# Substitutions in a nanobody against a Lachnospiraceae HPr domain-containing protein

The target, an HPr domain-containing protein from Lachnospiraceae: MTETVMQFKTVDDIIRFSRAAEQCTSHTYIMQGKTKICADDLLAIFCVDYTVPVVVIYEDATEFAHAMMTEKAKVKKKKR

The starting nanobody, numbered sequentially: QVQLQESGGGLVQAGGSLRLSCAASGTTSGIKAMGWYRQAPGKEREFVAAINRGGITFYADSVKGRFTISRDNAKNTVYLQMNSLKPEDTAVYYCAVARLDYDTGEVYRYWGQGTQVTVSS

Predicted structure:
């Protein structure tokens, strides 16, 4: 498991992150205080306060990074 | 314990409008987000829209610009205003709530029983 501190800047960044987590077979979690949520849960991600940094826990950070690159490519294609 | 009561579904012609309501009762302290999912026959349940306690909203691409989610925090009620309805919006619509348990930090998900929306051409 890999742990990192992240600051999300926009709602779109949070949603893209959640969609990348959904593509993975491994689990990714967002932690804040005592709260731990599955990153692929689009309703639960709204329970976290993103005005401050959060802790992200990856079961497989390499899988997630690949999924995130795929999601970024989709967003750039749609912004045309 | 959170109970969800949905209302506002029905039959409407394409181009028409409906407004769904969902009132939460029971253990409502700690409700952080409310939203709507839908499930059409033969398809997986899909996300429609969500709103958090601070009023931040997000919509599925397929409904953006046509649907508006809103919330009355005092009533613990979420609304979905559906305009410019299309036959492909036909589905059972489910209210969903995420509640944070402050003692354990756990997030609980609650579902309504669903309300049918049928859009005829």
């Amino acid at each position: 498991m890999t742990e990192t501190v992240m600051q999300f800047k926009t709602v779109d960044d949070i949603i893209r992150f959640s969609r990348a987590a959904e593509q993975c077979t491994s689990h990714t979690y967002i932690m804040q205080g005592k709260t731990k949520i599955c990153a692929d849960d689009l309703l639960a991600i709204f329970c976290v306060d993103y005005t401050v940094p959060v802790v992200v826990i990856y079961e497989d950070a390499t899988e997630f990074a690949h999924a995130m690159m795929t999601e970024k490519a989709k967003v750039k294609k749609k912004k045309r | 314990q959170v109970q969800l009561q949905e209302s506002g579904g029905g039959l409407v012609q394409a181009g028409g409008s409906l407004r769904l309501s969902c009132a939460a009762s029971g253990t409502t302290s700690g409700i952080k987000a409310m939203g709507w999912y839908r499930q059409a026959p033969g398809k997986e349940r899909e996300f429609v829209a969500a709103i958090n306690r601070g009023g931040i909203t997000f919509y599925a691409d397929s409904v953006k610009g046509r649907f508006t989610i809103s919330r009355d925090n005092a009533k613990n009620t979420v609304y979905l205003q559906m305009n410019s309805l299309k036959p492909e919006d036909t589905a059972v619509y489910y209210c969903a709530v995420a509640r944070l348990d402050y003692d354990t930090g756990e997030v609980y998900r609650y579902w309504g029983q669903g309300t049918q929306v049928t859009v005829s051409s």

All structures and outcomes here were computed, so the verdicts reflect predictions rather than measured affinities.

## A98W and L100N

The A98W/L100N mutant was predicted to associate far less readily than the reference, initially the starting nanobody. In CDR3, Ala98 had rested against target Leu43, while Leu100 grazed target Thr35. The mutant could not be placed reliably, perhaps because tryptophan needed too much room.

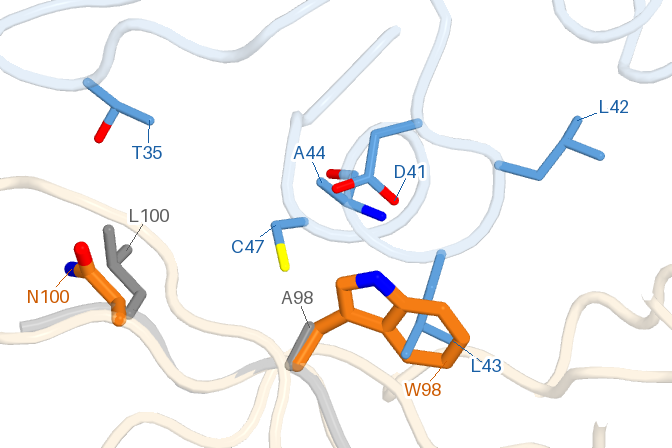
A98W and L100N overlaid on the earlier pose near target Thr35 and Leu43, with old side chains gray, new ones orange and target residues blue. In every panel, a dashed line is a polar contact in that particular model; the description keeps to bonds found in a majority of the models.

## K32Y and V107W

Against the reference, K32Y with V107W was predicted to make a far poorer binder. CDR1 Lys32 had touched target Cys47, and CDR3 Val107 had nestled among target Ile37, Ala44 and Cys47. No convincing complex emerged, suggesting that one or both aromatics overfilled this patch.

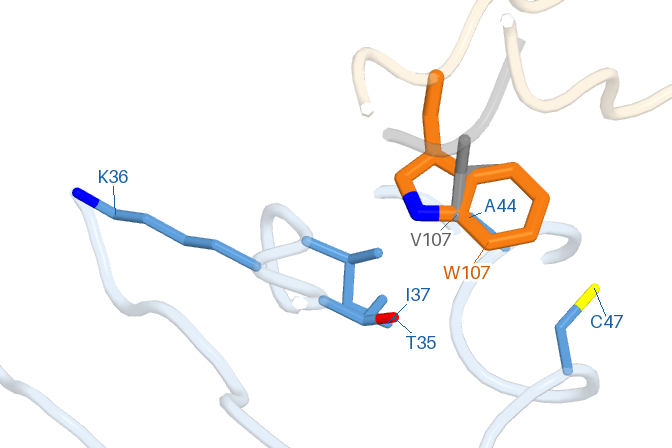
V107W beside target Ile37, Ala44 and Cys47.

## N52R and A98F

N52R and A98F together hurt predicted binding badly. CDR2 Asn52 had lain against target Phe46, and binder Ala98 against target Leu43. With no dependable pose, crowding by another ring at position 98 remained only a plausible explanation.

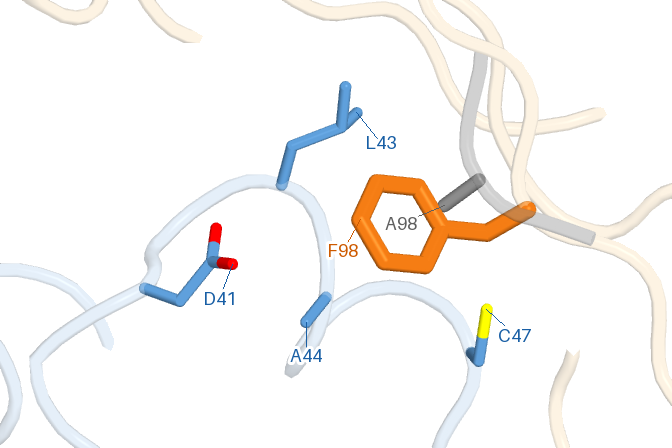
A98F near target Leu43 and Ala44.

## T28I and F58Y

T28I with F58Y strengthened predicted binding, and this mutant became the reference. In CDR2, Phe58 had contacted target Ile15 and Phe46; tyrosine met target Ile15 and Leu42 and hydrogen-bonded to Arg19. CDR1 position 28 made no lasting contact either way, so the added hydroxyl seemed the likelier contributor, though it was not tested alone.

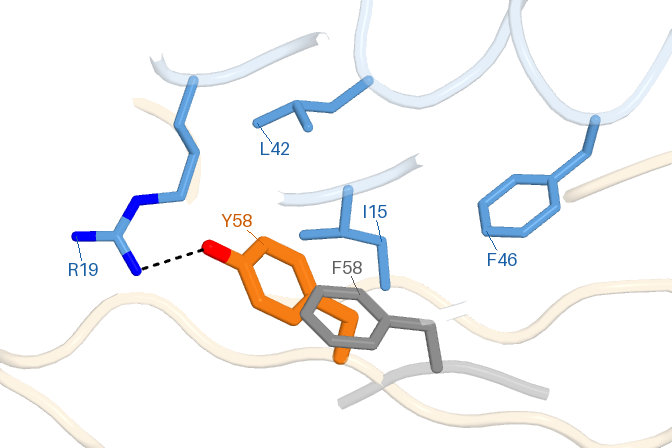
F58Y among target Ile15, Arg19, Leu42 and Phe46.

## T104E and V107F

The T104E/V107F form was predicted to grip the target less tightly. In CDR3, Thr104 had brushed target Lys34, but glutamate found no stable partner despite its complementary charge. Binder Phe107 kept target Ala44 and Cys47 but lost Ile37, as though a flat ring fitted less well than branched valine.

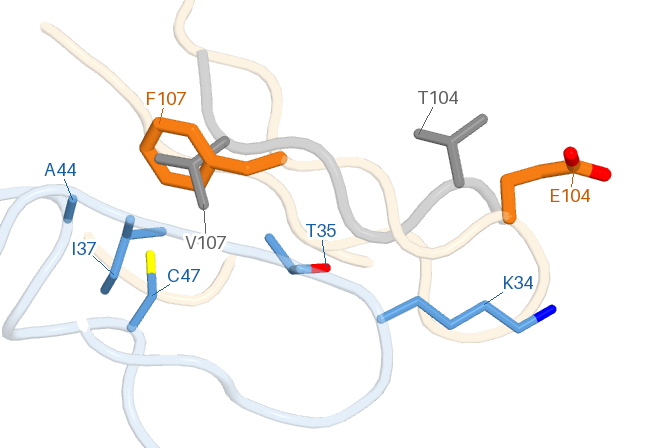
V107F and T104E near target Lys34, Ile37, Ala44 and Cys47.

## V97I and G105N

For predicted binding, V97I with G105N was harmful. CDR3 position 97 still only skimmed target Leu43. Binder Gly105 had made a backbone hydrogen bond to target Thr35; asparagine instead leaned on target Lys34 and bonded backbone to backbone with Lys36. The exchange apparently did not pay, even with binder Tyr58 reaching target Val11.

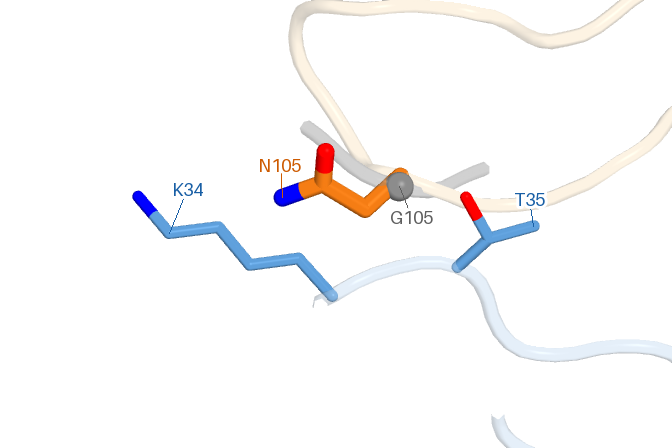
G105N near target Lys34 and Thr35, with the old binder overlaid on the new pose.

## A98M and G105T

The A98M/G105T mutant was expected to associate less readily than the reference. Binder Met98 reached beyond target Leu43 to Ala44 and Cys47, while binder Thr105 traded the bond to target Thr35 for contact with Lys34. Binder Ile56, Tyr58 and Val107 lost target Val11, Leu42 and Ala44, respectively, suggesting that added bulk disturbed the wider fit.

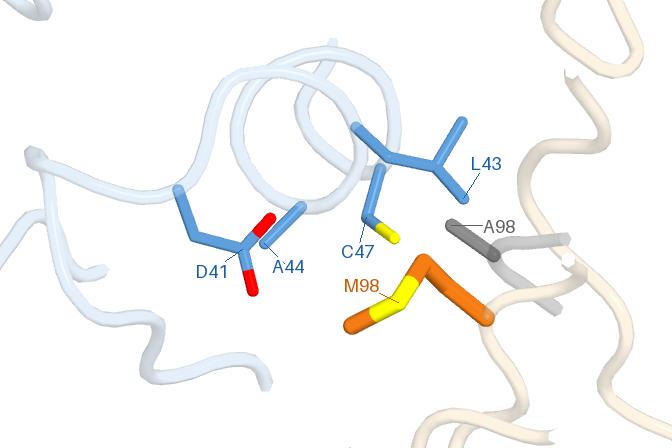
A98M beside target Leu43, Ala44 and Cys47.

## N52I and R53E

Against the reference, N52I with R53E was predicted to make a better binder, and both were carried forward. CDR2 position 52 stayed against target Phe46, where hydrophobic isoleucine plausibly suited the ring better than a polar amide. Neither residue at binder position 53 engaged the target consistently, although the charge reversal could have contributed.

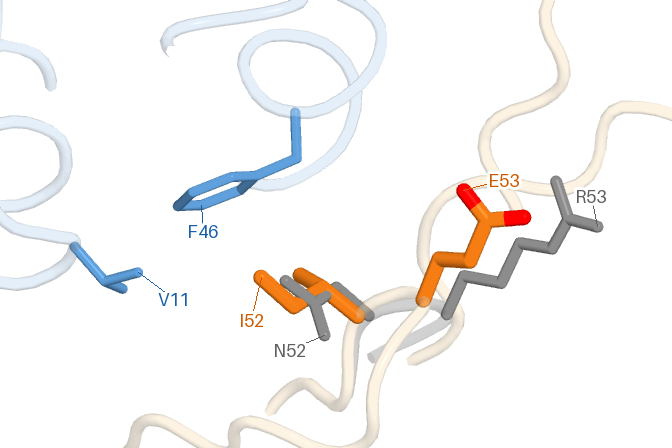
N52I and R53E with target Val11 and Phe46.

## K32R and A98I

The pairing of K32R and A98I hurt modelled binding. Binder Arg32 kept target Cys47 and added hydrogen bonds to the Phe46 and Cys47 backbone, while binder Ile98 spread from target Leu43 onto Ala44 and Cys47. However, binder Val107 lost target Ala44 and binder Arg109 lost target Leu43, so the gains may have displaced useful neighbours.

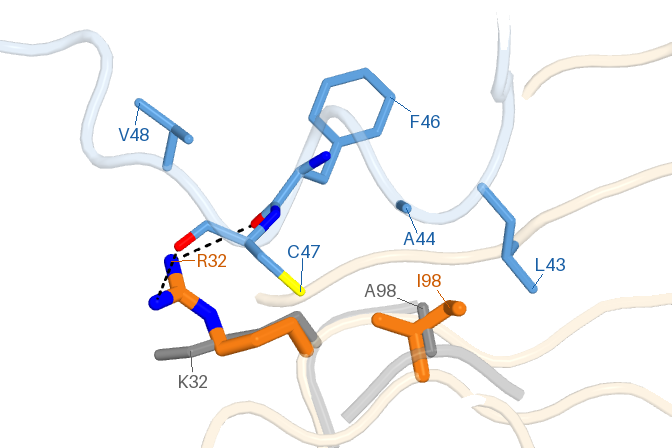
A98I and K32R near target Leu43, Ala44, Phe46 and Cys47.

## I52L and Y58H

I52L with Y58H weakened predicted binding. Binder Leu52 preserved the contact with target Phe46. In this reference, binder Tyr58 had covered target Ile15 and Phe46 and hydrogen-bonded to the Leu42 backbone. Histidine retained only Ile15, probably lacking tyrosine's reach and hydrophobic surface.

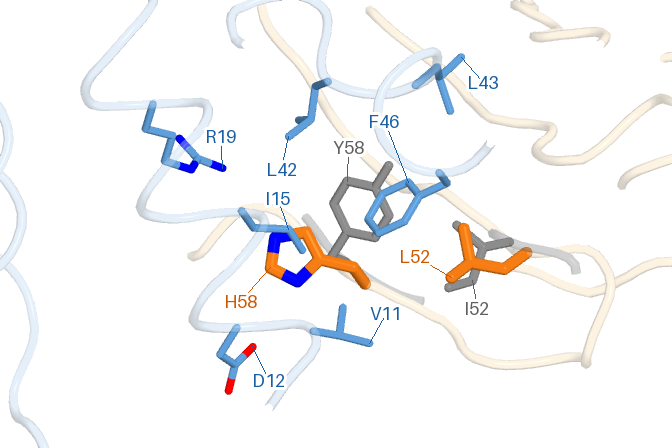
Y58H and I52L near target Ile15, Leu42 and Phe46.

## K32V and G54Y

The K32V/G54Y form was predicted to grip more tightly and became the reference. Binder Val32 added target Phe46 to the Cys47 contact that lysine had made, consistent with a compact hydrophobe suiting this nonpolar patch. Target Ala44 passed from binder Val107 to Ala98. CDR2 position 54 had no persistent contact before or after, leaving its share unclear.

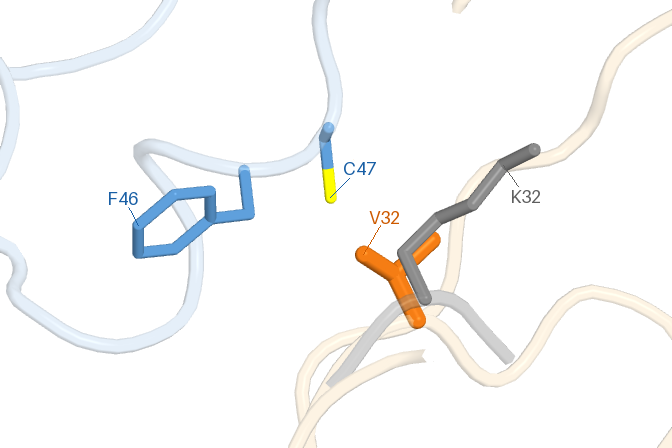
K32V beside target Phe46 and Cys47.

## M34R and G35A

For computed binding, M34R with G35A was very harmful. Both CDR1 positions had lightly touched target Leu43; alanine still did, but arginine did not. Binder Ala33 and framework Phe47 lost that leucine, and binder Val32 lost target Phe46, despite gains elsewhere. Position 34 usually faces a nanobody's core, where a charge could have distorted the loop.

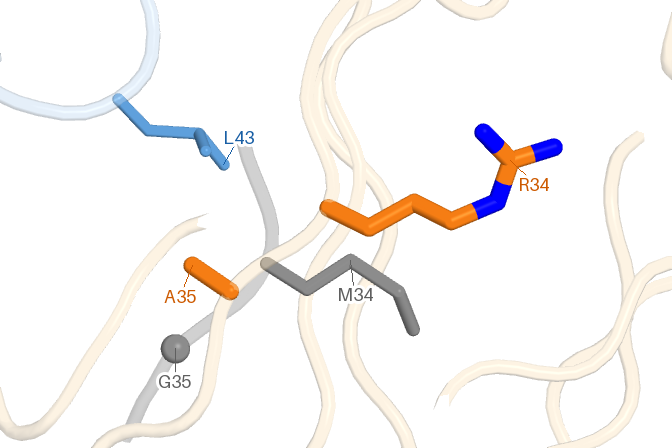
G35A and M34R near target Leu43.

## Y58L and A96F

The Y58L/A96F mutant was predicted to associate much less readily. Binder Leu58 gained target Val11 but gave up Leu42, hydrogen bond included. In CDR3, Ala96 had scarcely reached target Leu43, whereas phenylalanine pressed against Leu43 and Phe46. The pose shifted, and binder Ala33 and Phe47 swapped target Leu43 for Phe46, apparently a poorer arrangement.

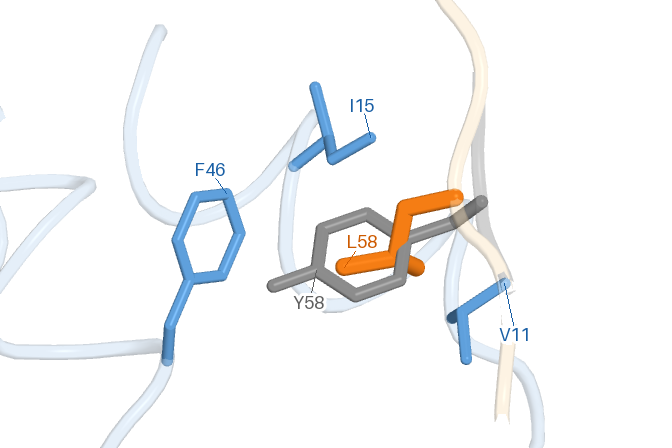
Y58L near target Val11, Ile15 and Phe46, with the old binder overlaid on the new pose.

## V32I and A33G

Against the reference, V32I with A33G was predicted to leave a far poorer binder. In CDR1, Ile32 held target Cys47 but lost Phe46. Binder Gly33 only grazed target Leu43, which also slipped from binder Phe47. Alanine's methyl group may have helped seat that leucine.

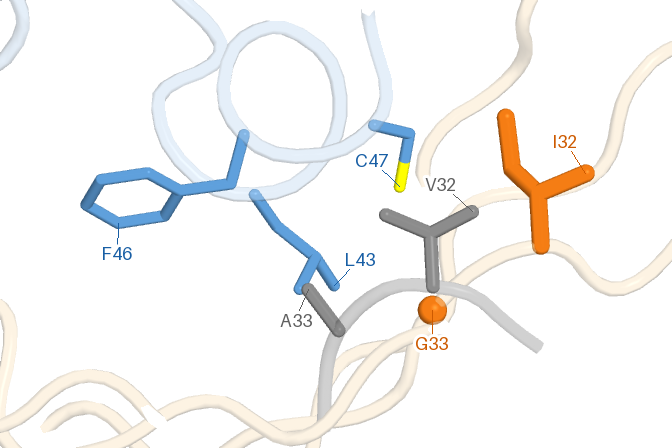
V32I and A33G beside target Leu43, Phe46 and Cys47.

## Y58N and R109K

Taken together, Y58N and R109K hurt predicted binding severely. Binder Asn58 kept only target Ile15, presumably being too short and polar to span Leu42 and Phe46 as well. CDR3 Lys109 preserved arginine's salt bridge to target Asp41 but lost Leu43, and the nanobody shifted on the target.

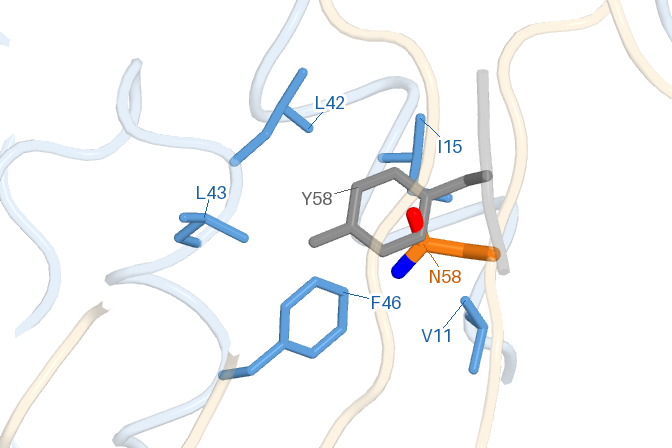
Y58N among target Ile15, Leu42 and Phe46.

## Y58F and A98S

Y58F with A98S greatly weakened modelled binding. Binder Phe58 kept tyrosine's hydrophobic contacts but, lacking the hydroxyl, lost the bond to the target Leu42 backbone. Binder Ser98 gained a hydrogen bond to the target Leu43 backbone and lost Ala44. Packing also thinned at binder Val32, Phe47 and Arg109; either substitution could have been responsible.

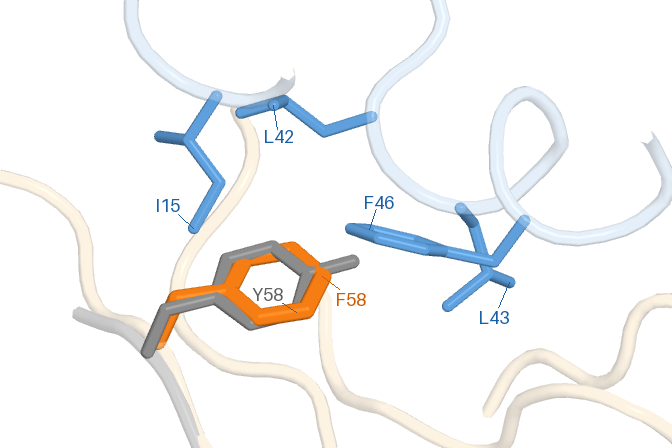
Y58F beside target Ile15, Leu42 and Phe46.

## V32Y and Y102D

The V32Y/Y102D form was expected to grip far less tightly. Binder Tyr32 retained target Cys47 but lost Phe46, while CDR3 position 102, previously without a regular partner, just reached target Lys34. Binder Tyr58 lost target Phe46 and its bond to Leu42, perhaps a knock-on effect of bulk in CDR1.

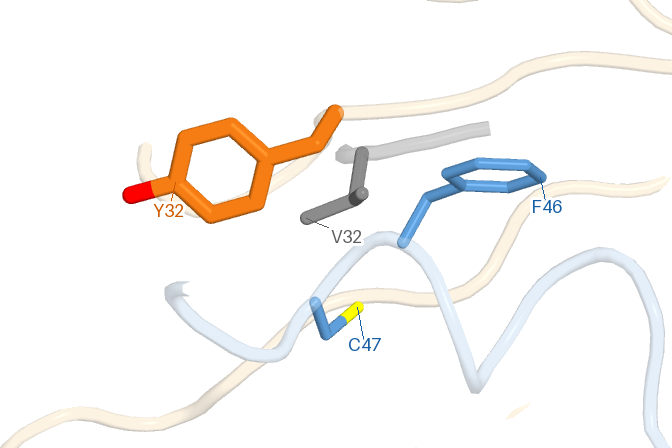
V32Y near target Phe46 and Cys47.

## A50S and A98R

For predicted binding, A50S with A98R was strongly detrimental. CDR2 Ser50 met target Leu43 more fully than alanine had, and binder Arg98 added a salt bridge to target Asp41. Yet binder Ile56 lost target Val11, and binder Tyr58 let go of target Leu42. Accommodating arginine may have pried CDR2 away.

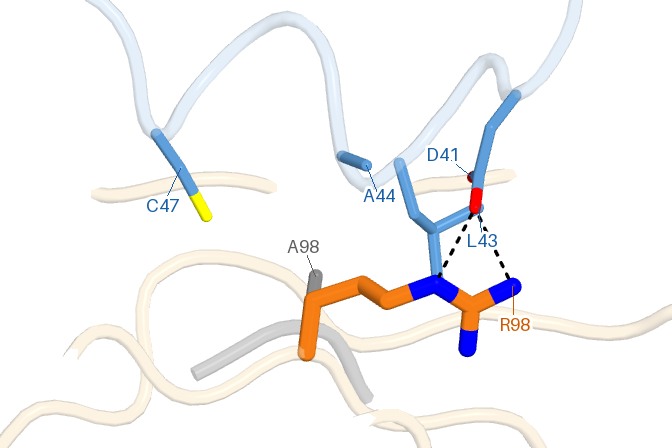
A98R beside target Asp41, Leu43 and Ala44.

## G105E and R109W

The G105E/R109W mutant was predicted to associate far less readily than the reference. Binder Gly105 had bonded to target Thr35, and binder Arg109 had paired with target Asp41 while touching Leu43. No trustworthy pose was found, but tryptophan could not have kept the salt bridge, and glutamate may have constrained the loop.

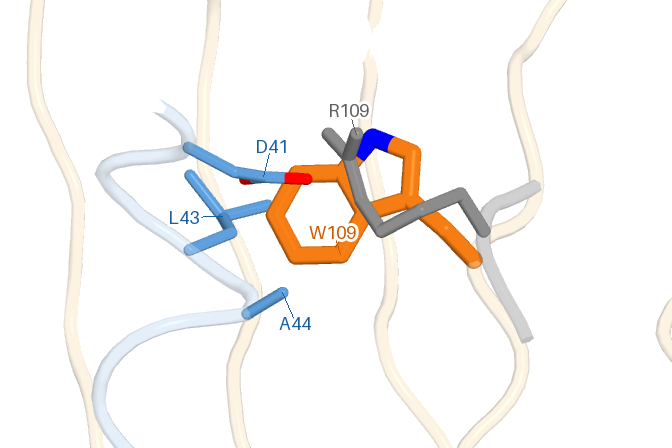
R109W overlaid on the earlier pose near target Asp41, Leu43 and Ala44.

## The final design and what the target wanted

The best design carried T28I, K32V, N52I, R53E, G54Y and F58Y. It had a confidently modelled interface and was predicted to bind far better than the starting nanobody.

Its sequence: QVQLQESGGGLVQAGGSLRLSCAASGTISGIVAMGWYRQAPGKEREFVAAIIEYGITYYADSVKGRFTISRDNAKNTVYLQMNSLKPEDTAVYYCAVARLDYDTGEVYRYWGQGTQVTVSS

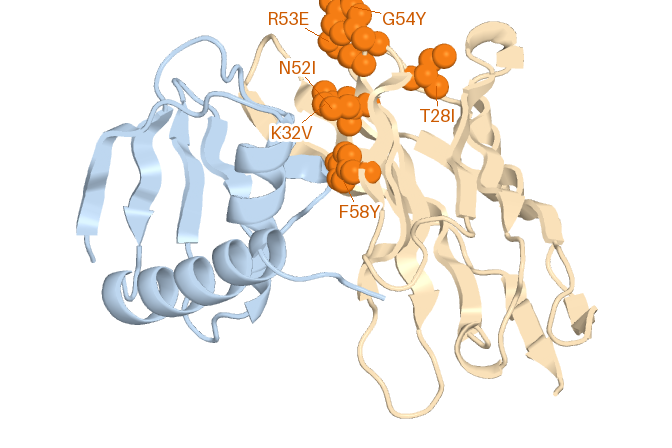
The final complex, with the target pale blue, the binder pale orange and side chains that differ from the start as orange spheres.

The predictions favored a close hydrophobic fit around target Leu42, Leu43, Phe46 and Cys47. Binder Ala33 and Ala98, with framework Tyr37 and Phe47, cradled the target's Leu43. Branched aliphatics suited the flanks: binder Val32 and Ile52 on target Phe46, and binder Val107 on target Ile37 and Cys47.

They also favored tyrosine at binder position 58, whose ring covered target Ile15, Leu42 and Phe46 and whose hydroxyl could reach the Leu42 backbone. In CDR3, Arg109 supplied both a salt bridge to target Asp41 and contact with Leu43, while Gly105 bonded through its backbone to target Thr35.

Substitutions came in pairs, so single-site preferences remained inferences. On that footing, the predictions argued against replacing binder Ala98, Gly105 or Tyr58, against aromatics at binder positions 32 and 107, and against new contacts bought at the expense of the existing packing.